# Reading an antibody interface on a peroxiredoxin

The starting design is an antibody Fv whose loops sit across strands, helices and connecting loops of its target, a thioredoxin-dependent peroxiredoxin.

Target: MPLAVGDLAPDFVLPAHDGSQVRLSDLRGQRVILWFYPEAMSPGCTQQACGFRDSIEALAAEDLTVLGISRDKVERLTRFAERDAIPFPLLSDEDLQVHLAYDTFGEKQLYGKTVQGVRRTTLVVDAEGRIEHAFYNTKAKNHVEMLRKRLGF

Starting design: VH: EVQLVESGGGLVQPGRSLRLSCTASGFDFSDSAMDWVRQAPGKGLEWVAEIRSKMNDYHTEYAESVKGRFTISRDDSKSIVYLQMNSLRTEDTALYYCTRMPQLGFAPGNKDYMPVWGKGTTVTVSS VL: DIQMTQSPSSVSASVGDRVTITCRASQSVYIILNWYQQKPGKAPKLLIYKANRLLSGVPSRFSGSGSGTDFTLTISSLQPEDFASYFCQQYLGRPRTFGGGTKVEME

The predicted pose of the binder on its target:
């Protein structure tokens, strides 16, 4: 079931592209954007990542930290971050355990067909660790512009 | 209290070897990447080597100036990071710091993610 | 490697002066930049992260600005304890690299 506003965000620990580990519960005190995307370096996912990158100053001004989450291996995420100069952690969830906990993997519609896959999803977790916003099944195009409008900045 | 304590420095002749140790306490060492940084007398800071956590397969990286001569390793059960320095040269003379570097996801006020530096251990390579 | 060029290498100043130190990256590091203070015989101490965020306990006379390739550390009114060396560090890329440092010394 999709997470709702006010729910406690499921905790996790995932390896990041920069050689660190990120535990969500260690980020209490700041707002966190959880960006779930299908595949590193694909055109749509690159557009979203670069949108976050190009807005990093505005996001920082709002005390927002971005975490990208995909099923790619760390090595592929490292290449993605190097290629596009991504200035926020890209986290590897190869086993889909975090995707499943957040309901970001499963059946979805693609060109009229039902397939299994990552549901492009952006969540905002507040400083206390609860879901502040949940945007399931987002479009890649103009994603950060949409997000800024919805968050009011 | 978060601490990093280096040891193993000393005076050695060129071409000889030395092993530095760094004992960590007060944080979850096994989750952290660990680095060595050196500072030659009167000079700036120079990154030397990094070893990543177990979750990142203990990947290592080295500065070009030490590649092939230095080896970084860790023992998570003892919370120790090592720097094995072989074929030492006079330009390796420096104060060597053990450090936990800043992460991209660093949060204000989260002490467990704060960059941490030891006091350093001096290595002098001289005839 | 991302090279960090820091200037000036030293500055002579008096208590109460405004001191400005600059750092330039060889390629954009966005806001992924730290400033450190180092006193003689001591390890570096983090002052500022993400270009302009003061670490808890750092006096408000310190400020950071800039993004991309050009960054500035400012001490608005120099105090006696601020005579030290200052370093920038980028942490976007690997390896993490440091500027050459700026020694702030009494006039």
């Amino acid at each position: 079931m999709p997470l709702a506003v006010g729910d406690l965000a499921p905790d996790f620990v995932l390896p990041a592209h920069d050689g660190s580990q990120v535990r969500l519960s260690d980020l209490r005190g700041q707002r966190v954007i959880l960006w779930f995307y299908p595949e590193a370096m694909s055109p749509g996912c690159t557009q979203q990542a670069c949108g976050f990158r190009d807005s990093i100053e505005a996001l920082a001004a709002e005390d927002l930290t971005v975490l990208g989450i995909s099923r790619d291996k760390v090595e592929r995420l490292t290449r993605f971050a190097e290629r596009d100069a991504i200035p926020f952690p890209l986290l590897s969830d190869e086993d889909l355990q975090v995707h499943l906990a957040y309901d970001t993997f499963g059946e979805k519609q693609l060109y009229g067909k039902t397939v299994q896959g990552v549901r492009r999803t952006t969540l905002v977790v507040d400083a206390e660790g609860r879901i502040e916003h949940a945007f399931y099944n987002t479009k890649a195009k103009n994603h950060v512009e949409m997000l800024r409008k919805r968050l009011g900045f | 209290e978060v601490q990093l304590v280096e040891s193993g420095g000393g005076l050695v002749q060129p071409g000889r070897s030395l092993r530095l140790s760094c004992t960590a306490s007060g944080f979850d060492f096994s989750d952290s990447a660990m680095d060595w940084v050196r500072q030659a007398p009167g000079k700036g800071l120079e990154w030397v080597a990094e070893i990543r956590s177990k979750m990142n397969d203990y990947h290592t990286e080295y500065a070009e100036s030490v590649k092939g001569r230095f080896t970084i390793s860790r023992d998570d059960s003892k919370s120790i990071v090592y720097l094995q320095m072989n074929s030492l040269r006079t330009e390796d003379t420096a104060l060597y710091y053990c450090t936990r570097m800043p992460q991209l996801g660093f949060a204000p006020g989260n002490k467990d993610y704060m960059p941490v530096w030891g006091k350093g251990t001096t290595v002098t390579v001289s005839s | 490697d991302i090279q960090m060029t820091q200037s000036p290498s030293s500055v002579s100043a008096s208590v109460g002066d405004r001191v400005t130190i600059t750092c330039r990256a060889s390629q954009s590091v966005y806001i992924i930049l730290n400033w450190y203070q180092q006193k003689p015989g001591k390890a570096p101490k983090l002052l500022i992260y993400k270009a302009n965020r003061l670490l808890s306990g750092v006096p408000s006379r310190f400020s950071g600005s800039g993004s991309g390739t050009d960054f500035t550390l400012t001490i608005s009114s120099l105090q006696p304890e601020d005579f030290a060396s200052y370093f920038c560090q980028q942490y976007l890329g690997r390896p993490r690299t440091f500027g050459g440092g700026t020694k702030v010394e009494m006039e």

Binder residues carry H: or L: for the heavy or light chain; unprefixed residues are the target's. Numbering is sequential along each chain.

On the heavy side, H:Met55 and H:Asn56 lie against the stretch from Leu14 to Gln21, H:Leu104 meets Pro87 and Pro89, and H:Tyr113 reaches Asp26. On the light side, L:Tyr30 and L:Ile31 rest on the helix bearing Arg53, Ile56 and Glu57, while L:Ile32 and L:Leu92 touch Pro87.

All structures and effects on binding here are computed predictions, not measurements. Each candidate is made from, and compared with, the incumbent, the best design so far.

## 1. H:F106S + H:A107P + L:Y30R

H:Phe106 and H:Ala107 only graze Gln30, whereas L:Tyr30 hydrogen-bonds to Arg53 and lies against it and Ile56. The candidate ranks far lower, with no reliable placement on the target. Setting an arginine beside Arg53 may cause repulsion, but the heavy-chain substitutions could also distort their loop.

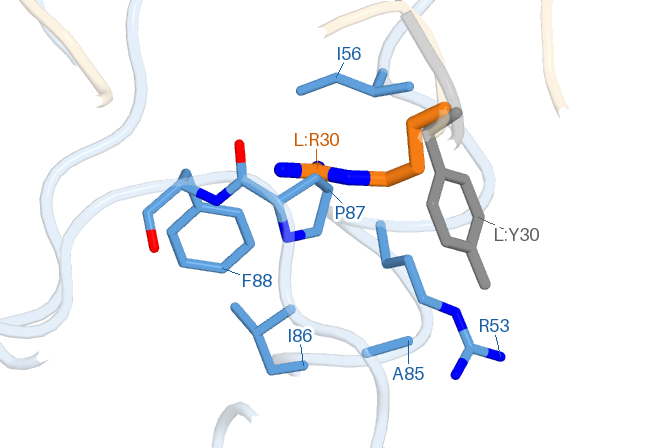
L:Y30R near Arg53 and Ile56, with the old side chain gray, the new one orange and target residues blue. Each close-up shows one of several predicted models, with close polar atoms joined by dashes; the text follows the consensus of the predictions, so the two can differ.

## 2. H:L104Y + H:Y113G + L:R94F

H:Leu104 sits against Asp18, Pro87 and Pro89; H:Tyr113 hydrogen-bonds to Asp26, and L:Arg94 to the Asp18 backbone. Predicted affinity decreases sharply. No dependable complex emerges, so crowding by the new tyrosine and loss of hydrogen bonds both remain possible causes.

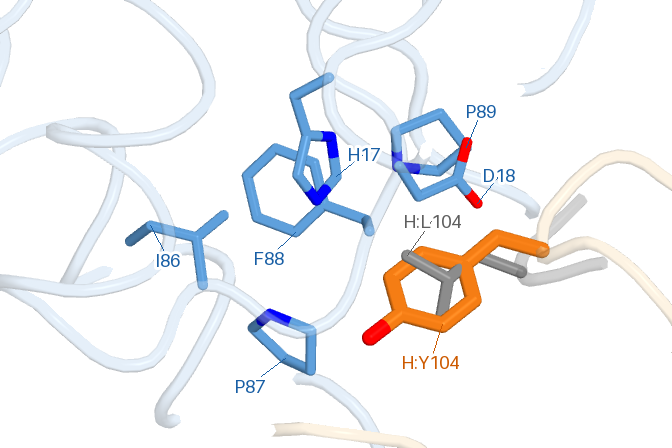
H:L104Y among Asp18, Pro87 and Pro89.

## 3. H:Y113V + L:L92T

H:Tyr113 leans on Asp26 and hydrogen-bonds to it, and L:Leu92 touches Pro87. The candidate ranks about level with the incumbent, which stays. Neither new residue holds a steady contact, though H:Ala107 now meets Asp26. The old contacts seem dispensable, or the new one compensates.

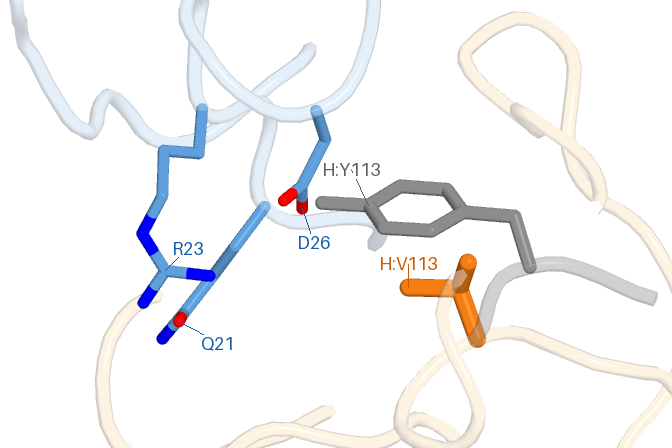
H:Y113V beside Gln21, Arg23 and Asp26.

## 4. L:R94L + L:R96T

L:Arg94 hydrogen-bonds to the backbone of Asp18, a residue L:Arg96 merely brushes. The pair is predicted to weaken binding greatly, and the binder's position becomes uncertain. Removing two positive charges near an aspartate may be responsible.

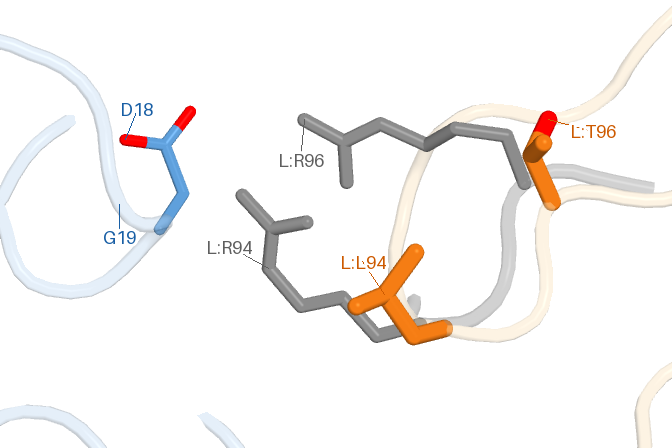
L:R94L + L:R96T near Asp18 and Gly19.

## 5. H:A33Q + H:A107P

Both alanines make marginal contact, H:Ala33 with Gly19 and H:Ala107 with Gln30. This candidate ranks much lower and cannot be placed with confidence. The contacts do not explain why; glutamine may need too much room, or proline may restrict the loop backbone.

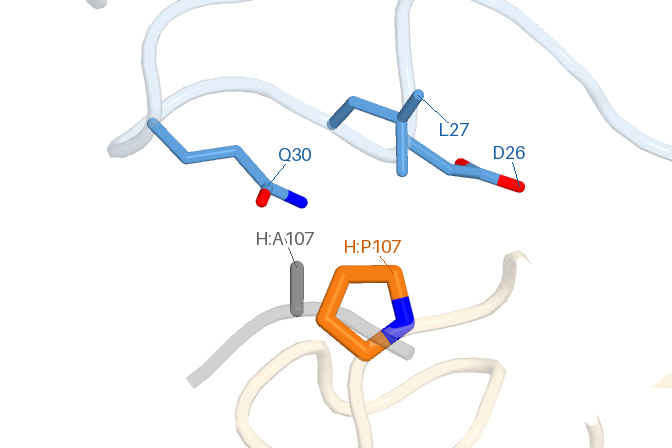
H:A107P beside Asp26, Leu27 and Gln30.

## 6. L:L92W

L:Leu92, in the third light-chain loop, rests on Pro87. With tryptophan there, predicted affinity decreases steeply, and the complex is poorly defined. Since the smaller threonine is tolerated in candidate 3, excess bulk is a likelier cause than the loss of leucine.

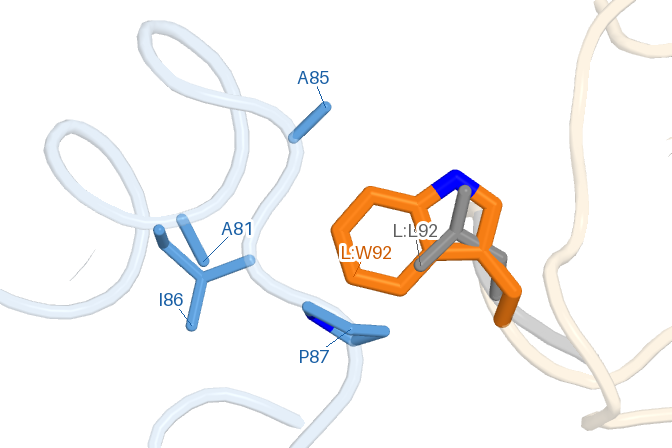
L:L92W next to Ala85, Ile86 and Pro87.

## 7. L:R94Q

Here L:Arg94, which bonds to the Asp18 backbone, changes alone. The substitution is predicted to weaken binding severely, leaving no trustworthy pose. Glutamine can donate hydrogen bonds too, so arginine's reach or charge probably matters in this incumbent.

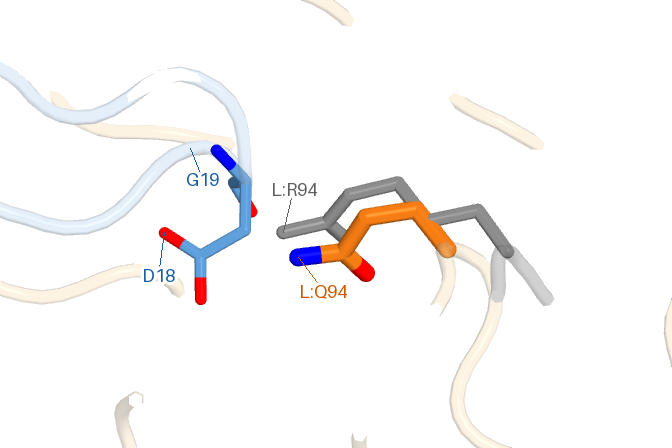
L:R94Q near Asp18 and Gly19.

## 8. L:R53V

The binder's L:Arg53 forms a salt bridge with Asp63 and a hydrogen bond to the Ala60 backbone. The valine candidate ranks far lower, and its docking is uncertain. A short hydrocarbon side chain can make neither interaction, which plausibly explains the loss.

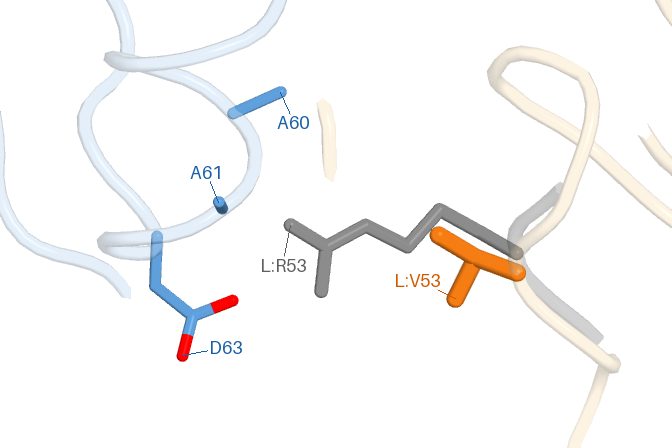
L:R53V beside Ala60, Ala61 and Asp63.

## 9. H:N56Y + L:Y30N + L:R94S

All three original residues make hydrogen bonds: H:Asn56 to the Gly19 and Ser20 backbone, L:Tyr30 to Arg53, and L:Arg94 to the Asp18 backbone. Predicted affinity decreases greatly, with no convincing pose. Given candidate 7, replacing L:Arg94 might suffice, so little can be inferred about the other substitutions.

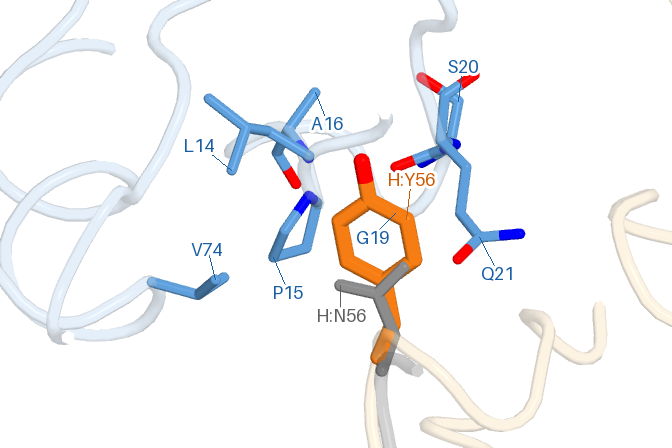
H:N56Y near Pro15, Gly19, Ser20 and Val74.

## 10. H:R52Y

H:Arg52, in the second heavy-chain loop, lies against Gly19. The candidate ranks higher and becomes the incumbent. Tyrosine touches both Asp18 and Gly19, while L:Ser67 loses its packing against Glu57. Glycine leaves the backbone accessible, and a flat ring may cover it better than a flexible arginine does.

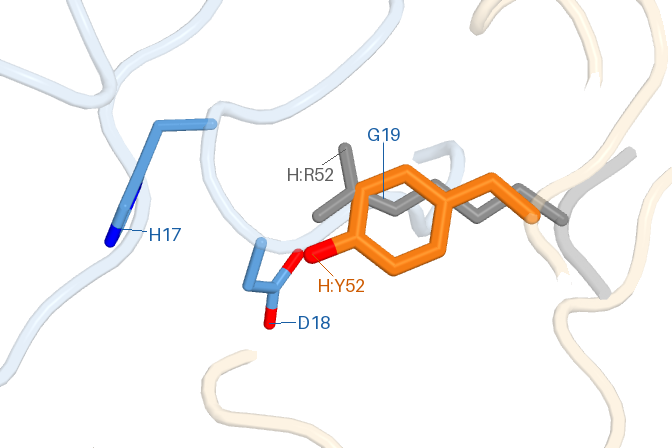
H:R52Y beside His17, Asp18 and Gly19.

## 11. L:Y30D

L:Tyr30 lies on Arg53 and Ile56, hydrogen-bonding to the former. Aspartate is predicted to weaken binding substantially. It touches Arg53 and Pro87 but loses the hydrogen bond and Ile56. Elsewhere, hydrogen bonds form to Gly19 and Gln21, while H:Asn110 lets go of Asp26. An opposite charge near Arg53 apparently cannot replace the ring's fit.

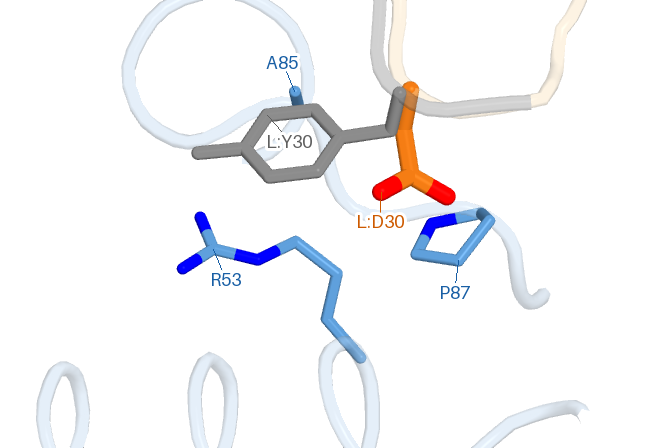
L:Y30D near Arg53, Ala85 and Pro87.

## 12. H:N56F + H:N110M

In the incumbent, H:Asn56 hydrogen-bonds to the Gly19 backbone and H:Asn110 to Asp26. Predicted affinity increases, and both substitutions are carried forward.

H:Phe56 spreads over Pro15, Gly19, Ser20 and Val74, while H:Met110 meets Asp26 and Leu27. H:Ser53 gains a hydrogen bond to Gln21, although Asp18 loses its packing with H:Tyr52 and its bond to L:Arg94. Broader nonpolar contact probably outweighs the lost hydrogen bonds, but the two substitutions cannot be credited separately.

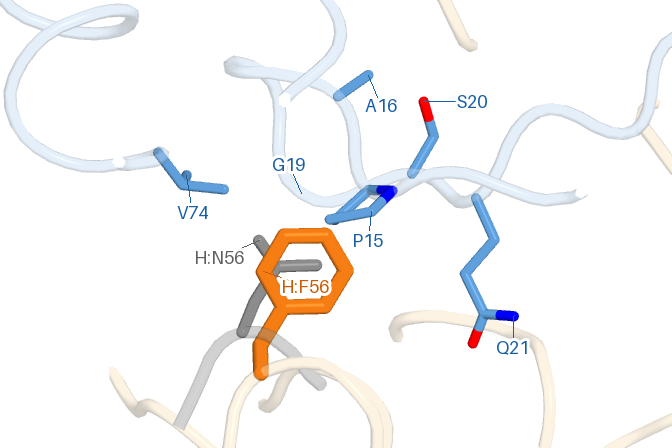
H:N56F among Pro15, Gly19, Ser20 and Val74.

## 13. H:L104F + L:R53T + L:R94S

H:Leu104 nestles against Pro87, Phe88 and Pro89, its backbone bonded to Asp18. L:Arg53 engages Ala60 and Asp63, and L:Arg94 now only skims Asp18. The candidate ranks far lower, without a reliable pose. Losing L:Arg53 is a likely contributor, as in candidate 8, and phenylalanine may also crowd the prolines.

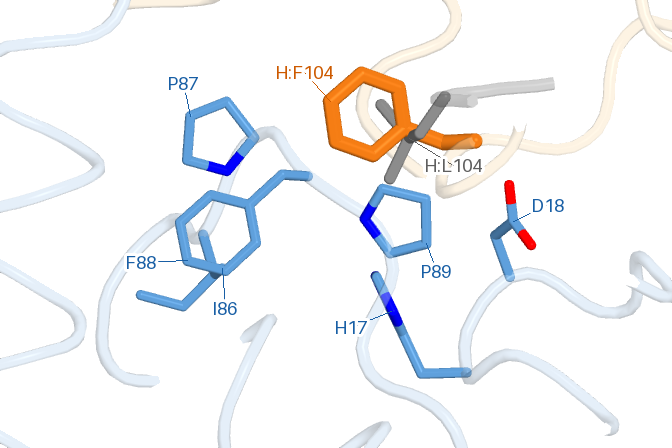
H:L104F beside Asp18, Pro87, Phe88 and Pro89.

## 14. H:F56E

H:Phe56 covers Pro15, Gly19, Ser20 and Val74. Glutamate brings a large decrease in predicted affinity. It still reaches Pro15, Gly19 and Val74, and H:Gln103 gains a hydrogen bond to Ser20. The likely penalty is stripping water from a carboxylate to set it against a mostly nonpolar patch.

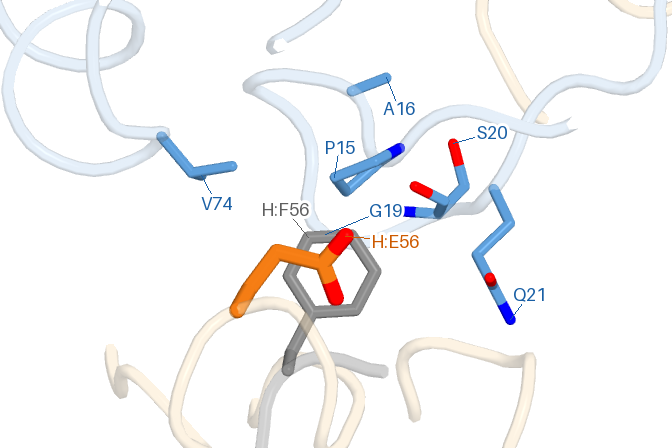
H:F56E among Pro15, Gly19, Ser20 and Val74.

## 15. H:Y52F + H:G105V + H:M110N

H:Tyr52 rests on Gly19, H:Gly105 scarcely reaches Leu27 and Pro89, and H:Met110 contacts Asp26 and Leu27. Together the substitutions are predicted to strengthen binding, and this candidate becomes the incumbent.

H:Phe52 stays on Gly19, H:Val105 settles against Leu27 and Pro89, and the restored H:Asn110 only grazes Asp26. The H:Phe106 backbone gains a hydrogen bond to Gln30, while H:Tyr113 loses one to the Gln21 backbone. Valine may fill a hydrophobic gap, though its effect is not isolated.

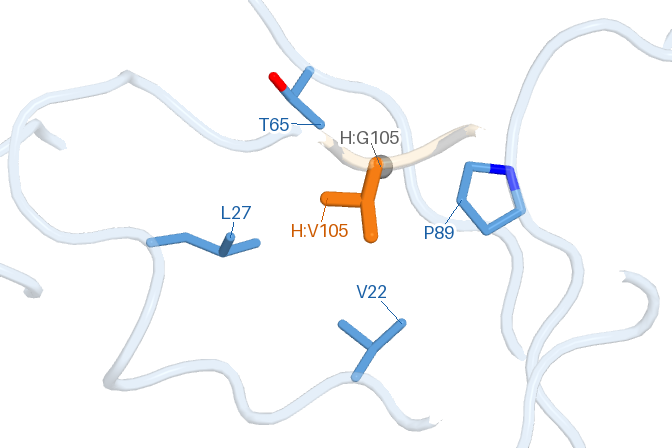
H:G105V near Val22, Leu27, Thr65 and Pro89.

## 16. L:R53K

In this incumbent, L:Arg53 hydrogen-bonds to the Ala60 backbone. Predicted affinity is essentially unchanged, and arginine is retained. Lysine keeps that bond, touches Ala60 and forms a salt bridge with Asp63, suggesting that either long, positive side chain serves.

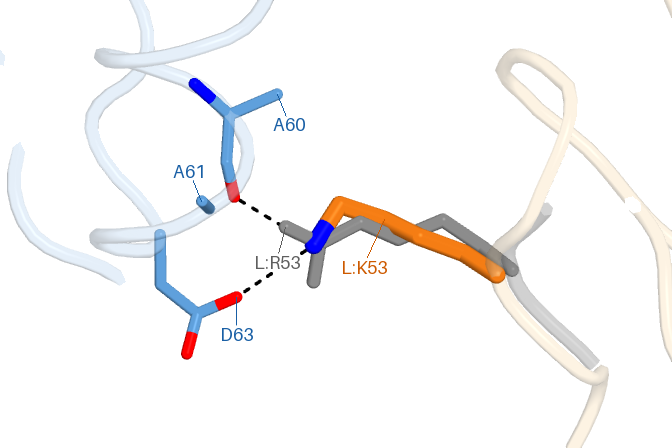
L:R53K beside Ala60, Ala61 and Asp63.

## 17. H:S30R + H:L104D

H:Ser30 has no lasting target contact, while H:Leu104 lies against Asp18, Pro87, Phe88 and Pro89 and bonds to Asp18 through its backbone. The candidate ranks much lower. H:Arg30 also finds no steady partner, H:Asp104 keeps only Pro89, and H:Asp31 and H:Ser53 lose their hydrogen bonds to Gln21. The aspartate is the likelier cause, since it removes hydrophobic packing and brings a like charge near Asp18.

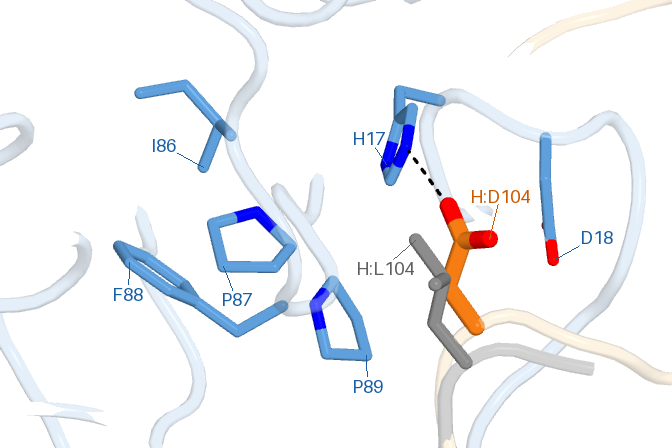
H:L104D beside Asp18, Pro87, Phe88 and Pro89.

## The resulting design

Candidate 15 is the best overall and ranks far higher than the start, with a confidently predicted interface. Its net substitutions are H:R52F + H:N56F + H:G105V.

Final design: VH: EVQLVESGGGLVQPGRSLRLSCTASGFDFSDSAMDWVRQAPGKGLEWVAEIFSKMFDYHTEYAESVKGRFTISRDDSKSIVYLQMNSLRTEDTALYYCTRMPQLVFAPGNKDYMPVWGKGTTVTVSS VL: DIQMTQSPSSVSASVGDRVTITCRASQSVYIILNWYQQKPGKAPKLLIYKANRLLSGVPSRFSGSGSGTDFTLTISSLQPEDFASYFCQQYLGRPRTFGGGTKVEME

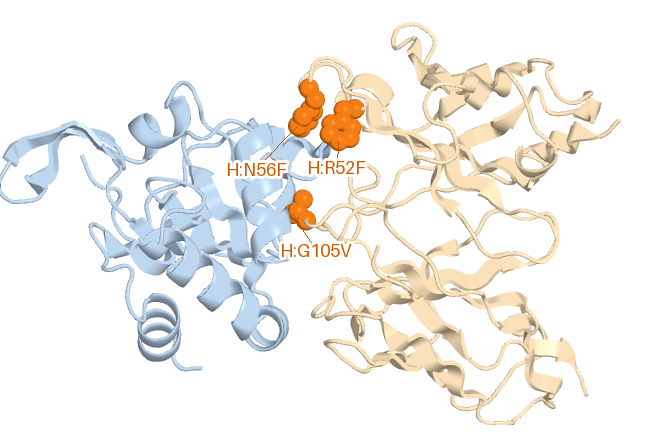
The whole final complex, with the target pale blue, the binder pale orange and side chains that differ from the start as orange spheres.

## What this target wants from a binder

The predictions favor aromatic rings at H:52, over Gly19, and at H:56, across Pro15 and Val74. They favor aliphatic side chains near Leu27 and Pro87 to Pro89, with leucine at H:104 and valine at H:105, although the evidence for both comes from combined substitutions.

On the light chain, they favor tyrosine at L:30 against Arg53 and Ile56, and arginine or lysine at L:53 near Ala60 and Asp63. Arginine is also the safer choice at L:94, even though its hydrogen bond is absent from the final model.

The predictions disfavor acidic residues at H:56, L:30 and probably H:104, tryptophan at L:92, and shorter, neutral replacements for L:Arg53 or L:Arg94.